# Shaping a nanobody against HycA

The target is the formate hydrogenlyase regulatory protein HycA, from Actinomycetes.

Target sequence: MPISYEPDYRTDTIGTYDGGQFFGSVTATLEDGTGANSDWYRFKRWYAVLHRFDHDGGHLDSQLWFAGTSEHEAASIDKAQAWLDALPGRVFGDIAIKLFHVETDGHVFGLVDESELYDGQDHAELLPDDLGFDPPWDGLYDT

Starting nanobody, numbered sequentially along its chain: QVQLQESGGGLVQAGGSLRLSCAASGNPSSMREAGWYRQAPGKEREFVAAISVRGITDYADSVKGRFTISRDNAKNTVYLQMNSLKPEDTAVYYCASIKRDYWGQGTQVTVSS

Nothing here is measured: every structure and outcome is a computed prediction.

## The CDR2 side

The binder's Arg54 forms a salt bridge with target Glu114 and rests on Leu117. Is Arg54→Pro a gain, a loss or neutral for binding?

A predicted loss. The variant cannot be placed reliably on the target, so its contacts are unknown. Proline removes the positive charge and restricts the backbone, and either could matter.

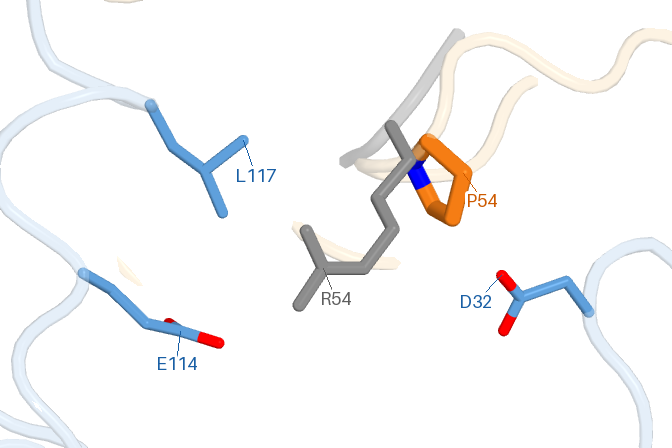
Arg54→Pro, overlaid on the earlier pose, with the old side chain gray, the new one orange, and target Asp32, Glu114 and Leu117 blue. Throughout, dashed lines are the polar contacts of just the one model drawn; the discussion ignores those that don't recur across predictions.

Nearby, the binder's Ile56 lies against target Asp32. How does Ile56→Leu alter recognition of the target?

Predicted recognition is about the same, and the starting design remains the running best. Leucine keeps the contact, probably because it matches isoleucine in size and hydrophobicity.

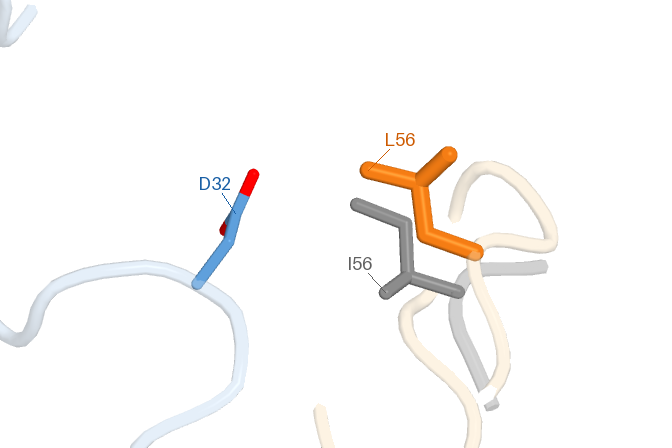
Ile56→Leu beside target Asp32.

## The CDR1 and CDR3 loops

In CDR1, Pro28 sits against target Tyr118. Does Pro28→Arg enhance affinity, reduce it or leave it alone?

It enhances predicted affinity, and this variant becomes the running best. Arginine keeps the contact with target Tyr118, adds one with His123, hydrogen-bonds to Gln121 and the Asp122 backbone, and forms a salt bridge with Asp134. The larger side chain's reach seems to outweigh a lost hydrogen bond between binder Tyr37 and target Gly35.

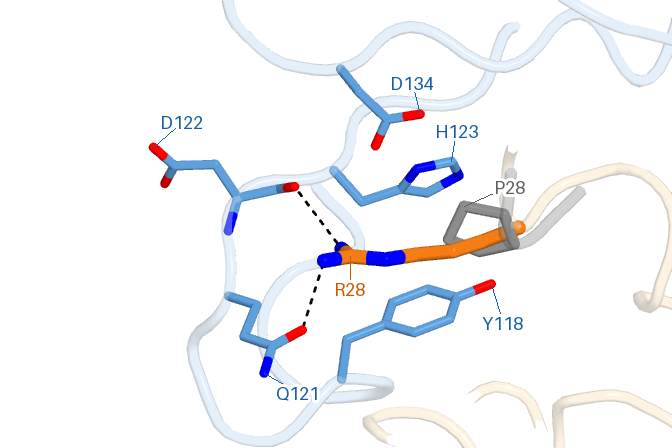
Pro28→Arg with target Tyr118, Gln121, Asp122, His123 and Asp134.

In CDR3, Arg100 leans on target Thr143 and hydrogen-bonds to its backbone. Should Arg100→Ile be avoided?

Yes, predicted binding drops. Isoleucine only grazes Thr143, and its side chain cannot donate a hydrogen bond. That likely costs more than binder Asn27 recovers by bonding to the backbone of target Gly132.

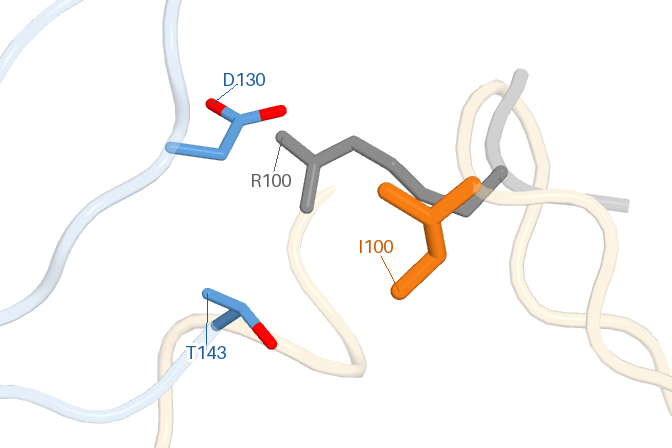
Arg100→Ile near target Asp130 and Thr143, with the earlier binder overlaid on the new pose.

The binder's next residue, Asp101, has no lasting contact with the target. Would you call Asp101→Glu a gain or a loss?

Seemingly neither: the prediction is a wash, so aspartate stays. Glutamate carries the same charge one carbon farther out and likewise finds no steady partner.

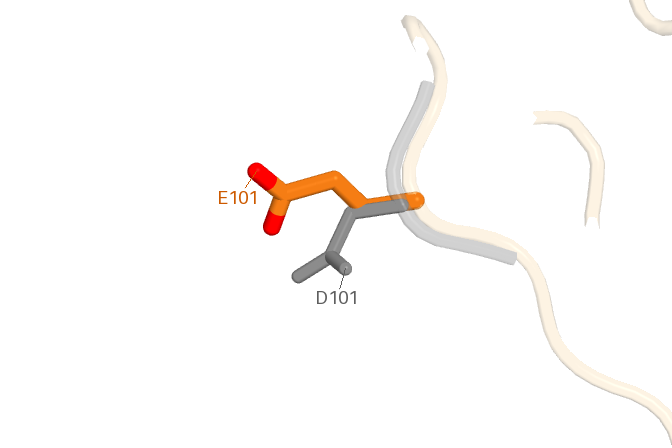
Asp101→Glu, with no target residue close enough to draw.

The binder's Gly26, Asp101 and Tyr102 all lack steady contacts, while its Glu33 sits near the like-charged target Asp32. Is there any binding benefit from combining Gly26→Ser, Glu33→Tyr, Asp101→Glu and Tyr102→Arg?

Yes, a predicted benefit, and all four join Arg28 in the running best. Ser26 hydrogen-bonds to target Asp142. Tyr33 lies against target Leu30 and Asp32 and bonds to the Leu30 backbone. Glu101 now meets target Trp40 and pairs with Lys44, while Arg102 just brushes target Thr143. Binder Arg28 trades target Tyr118 and Gln121 for Asp138, and binder Ser30 gains a hydrogen bond to target Glu125.

Replacing charge repulsion with aromatic packing at position 33 plausibly helps, but no single mutation can take the credit.

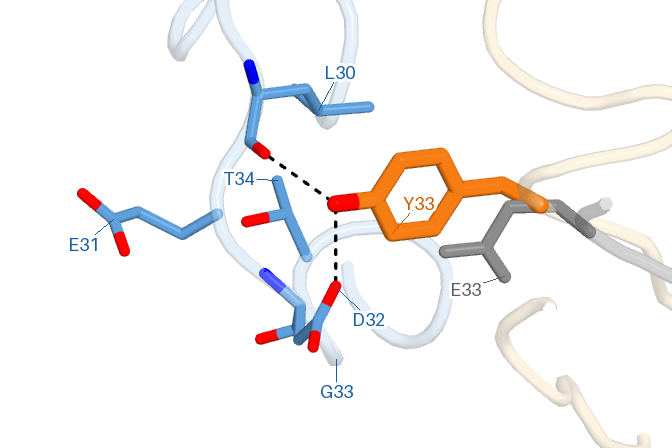
Glu33→Tyr beside the target loop from Leu30 to Thr34.

## CDR1 and the target's C-terminal stretch

In the running best, Ser29 nestles against target Asp142. Is Ser29→Lys a gain, a loss or neutral?

A large predicted loss. Lysine reaches instead to target Tyr118, Gln121 and His123 and forms a salt bridge with Asp134. Meanwhile the binder's Val2, Ser30 and Tyr37 each lose a contact. The long side chain appears to win its own partners by unsettling the wider fit.

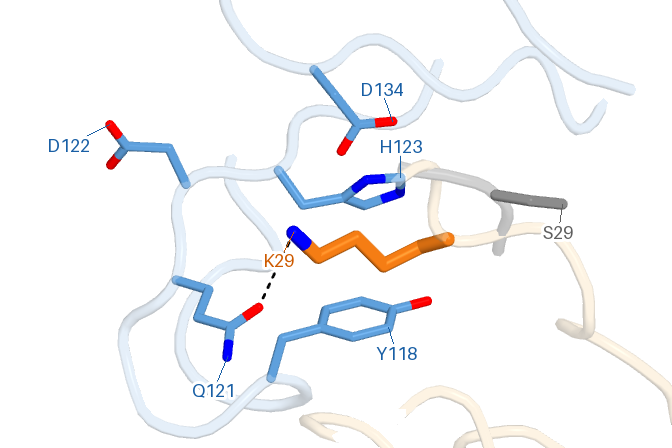
Ser29→Lys near target Tyr118, Gln121, His123 and Asp134, with the earlier binder overlaid on the new pose.

The binder's Arg28 forms salt bridges with target Asp134 and Asp138. How does Arg28→Asn change recognition?

Modelled recognition worsens. Asparagine settles on target Tyr118 and gives up both bridges. New hydrogen bonds from binder Ser29 and Arg100 to the target backbone apparently fail to compensate.

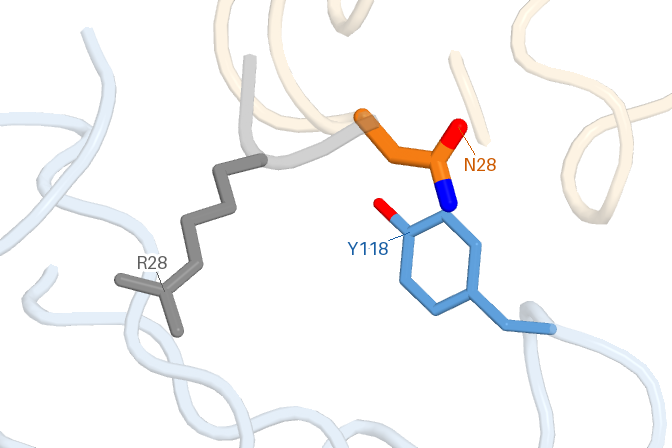
Arg28→Asn beside target Tyr118, with the earlier binder overlaid on the new pose.

Take the same Arg28, paired with the same two aspartates. Is Arg28→Ile affinity-enhancing, affinity-reducing or neutral?

Roughly neutral in the prediction, so arginine stays. Isoleucine also exchanges the bridges for target Tyr118, while binder Asn27 and Ser29 gain hydrogen bonds to target Asp134 and Glu125, respectively. Positive charge therefore seems dispensable here. A hydrophobic side chain may suit the aromatic ring better than asparagine does, though the contacts alone do not settle the difference.

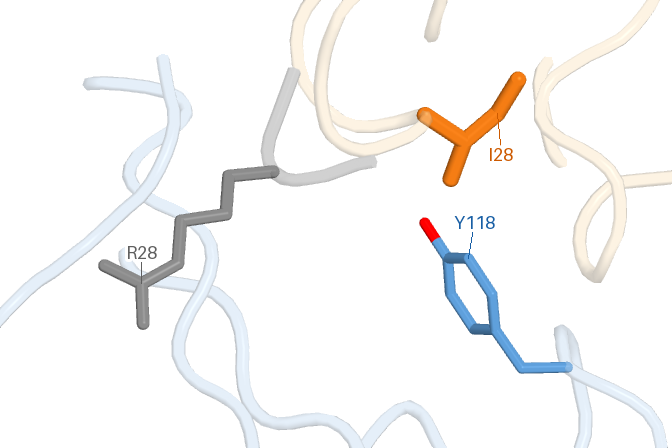
Arg28→Ile beside target Tyr118, with the earlier binder overlaid on the new pose.

## Across the three loops

Besides Arg28 with its salt bridges, the binder has Tyr33 on target Leu30 and Asp32, and Glu101 on target Trp40 and Lys44. Its Lys99 pairs with target Asp130, lies along Leu30 and hydrogen-bonds to the backbones of Ala28 and Pro128. Should the combination of Arg28→Pro, Tyr33→His, Lys99→Gln and Glu101→Asp be avoided?

Yes, predicted binding falls sharply. Pro28 returns to target Tyr118, His33 has no steady partner, Gln99 manages only a hydrogen bond to target Asp130, and Asp101 keeps target Trp40 but loses Lys44. Shedding the salt bridges along with the tyrosine's packing probably explains the fall, but the blame cannot be divided.

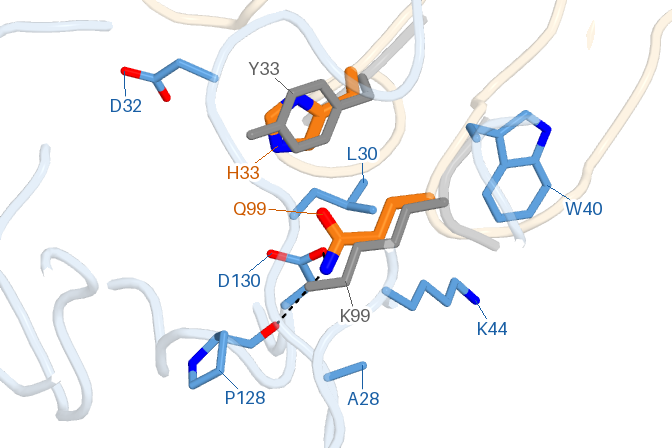
Lys99→Gln and Tyr33→His with target Ala28, Leu30, Asp32, Trp40, Lys44, Pro128 and Asp130.

At the end of CDR3, Arg102 only skims target Thr143. In your view, is Arg102→Gln a gain or a loss?

A loss, as modelled. Glutamine makes no lasting contact, and binder Ser30 and Arg54 lose their links to target Glu125 and Glu114, respectively. So faint a local contact hardly explains the result, but positive charge may help at a distance against this acidic target.

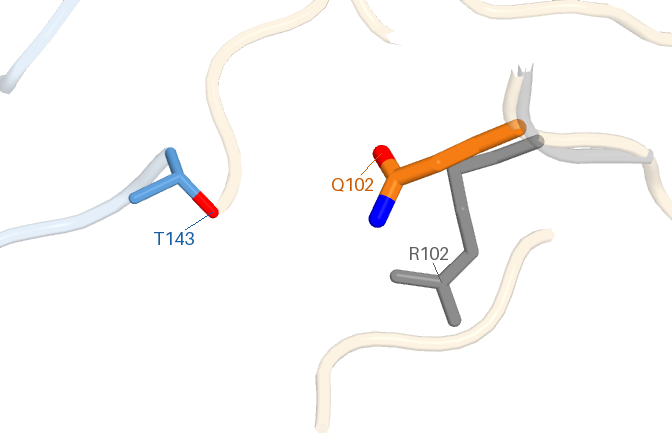
Arg102→Gln near target Thr143.

Back in CDR1, Ser29 rests on target Asp142. Does Ser29→Asn bring any binding benefit?

None; it is a predicted liability. Asparagine leaves Asp142 and scarcely reaches target Thr143, while binder Val2, Arg28 and Ser30 each lose a contact. Taken with the lysine result, this suggests that the site prefers a small side chain.

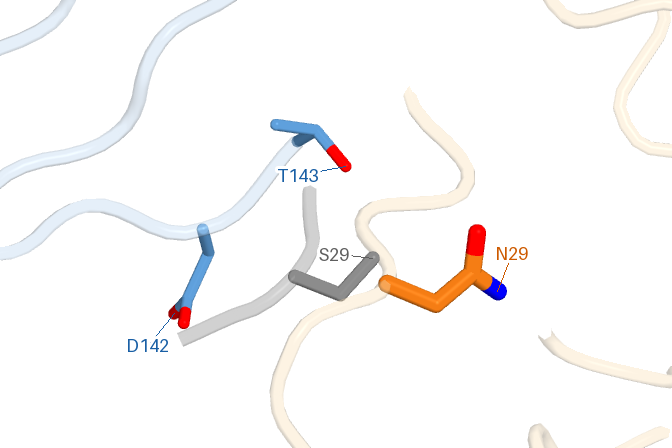
Ser29→Asn near target Asp142 and Thr143.

The binder's Ser26 hydrogen-bonds to target Asp142, its Asn27 has no steady partner, and its Arg102 brushes target Thr143. Its Arg54 bridges to target Glu114 and Glu116 while resting on Leu117. Together, are Ser26→Asp, Asn27→His, Arg54→Trp and Arg102→Gly a gain, a loss or neutral?

A computed loss. Asp26 drops the hydrogen bond, His27 merely grazes target Asp142, and Gly102 has no steady contact. Trp54 keeps target Leu117 but neither salt bridge, and binder Arg28 moves to other partners. Removing two arginines and adding an aspartate probably suits this acidic surface poorly, although the individual effects are not separated.

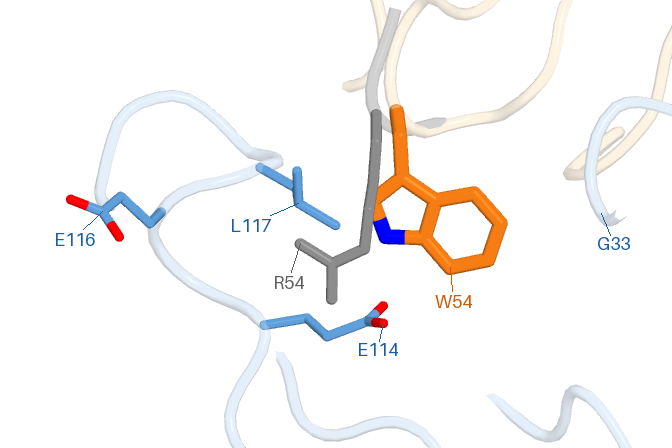
Arg54→Trp with target Gly33, Glu114, Glu116 and Leu117.

The binder's Ile98 lies against target Gly35 and Trp40, and its Ala50 has no regular contact. Its Ser29 still meets target Asp142, and its Arg102 skims target Thr143. How do Ser29→Asn, Ala50→Ser, Ile98→Trp and Arg102→Ser together alter recognition?

Predicted recognition worsens greatly. Trp98 spreads onto target Leu30 and Thr34 as well, but Asn29 makes only glancing contacts, and Ser50 and Ser102 make none that last. Asn29 is unfavorable alone, as is another replacement of Arg102, so the tryptophan cannot be singled out.

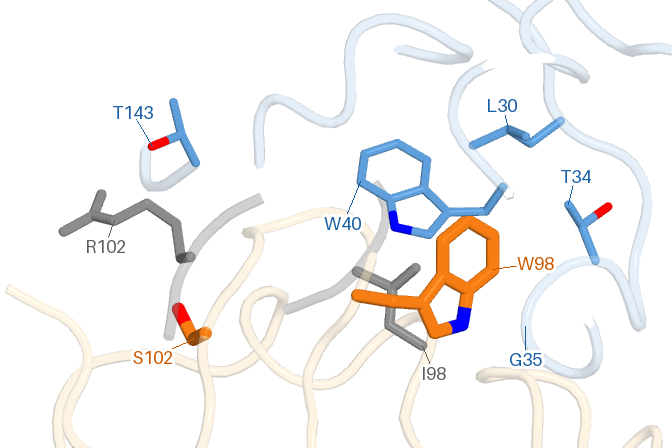
Ile98→Trp and Arg102→Ser with target Leu30, Thr34, Gly35, Trp40 and Thr143.

In CDR1, Ser30 hydrogen-bonds to target Glu125. Does Ser30→Tyr raise affinity, lower it or leave it unchanged?

It lowers predicted affinity. Tyrosine loses that bond and only brushes target Thr143. Binder Val2, Arg28 and Ser29 lose contacts, while framework Tyr37 and Trp103 move onto target Trp40. The bulky ring probably forces the nanobody to sit differently.

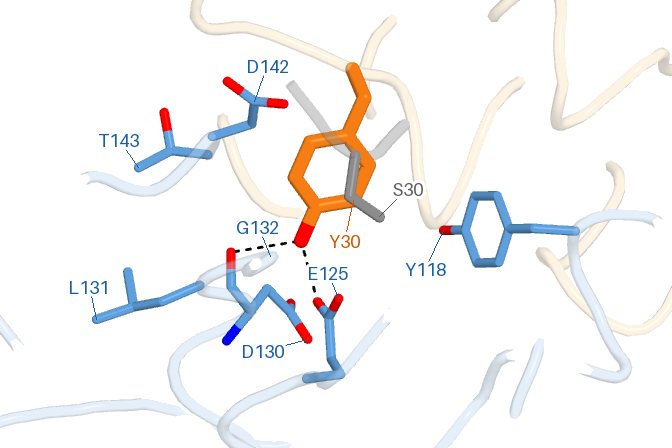
Ser30→Tyr with target Tyr118, Glu125, Asp130, Asp142 and Thr143.

## The whole interface

The best design overall carries Pro28→Arg plus Gly26→Ser, Glu33→Tyr, Asp101→Glu and Tyr102→Arg. It is predicted to be far better than the start, with moderate confidence in the modelled interface.

Final sequence: QVQLQESGGGLVQAGGSLRLSCAASSNRSSMRYAGWYRQAPGKEREFVAAISVRGITDYADSVKGRFTISRDNAKNTVYLQMNSLKPEDTAVYYCASIKRERWGQGTQVTVSS

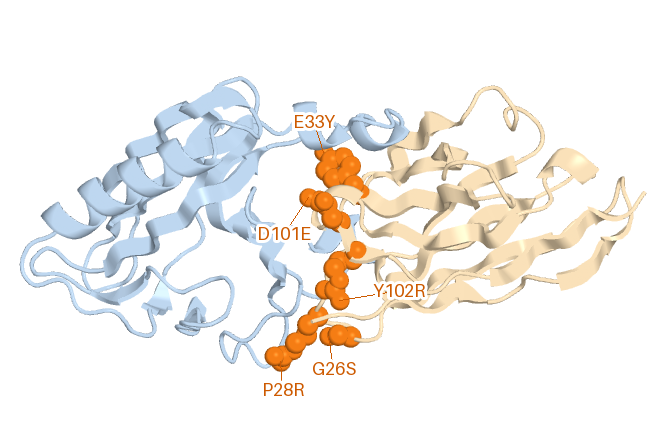
The final complex, with the target pale blue, the binder pale orange and the side chains that differ from the start as orange spheres.

The predictions favor a binder that meets HycA's acidic surface with positive charge. Arg54 pairs with target Glu114 and Glu116, Lys99 with target Asp130, and the never-varied Arg32 with target Glu114, Glu125 and Asp130. Arginine is also preferred at binder positions 100 and 102, while at 28 isoleucine does about as well.

Around target Leu30 and Trp40, the favored design packs Tyr33, Ile98 and Glu101, the last also reaching target Lys44, though none is shown to help on its own. In CDR1, the predictions favor small serines at 29 and 30, accompanied by a hydrogen-bonding Ser26. They disfavor enlarging 29 or 30, placing proline at 54 or asparagine at 28, and giving up several positive charges at once.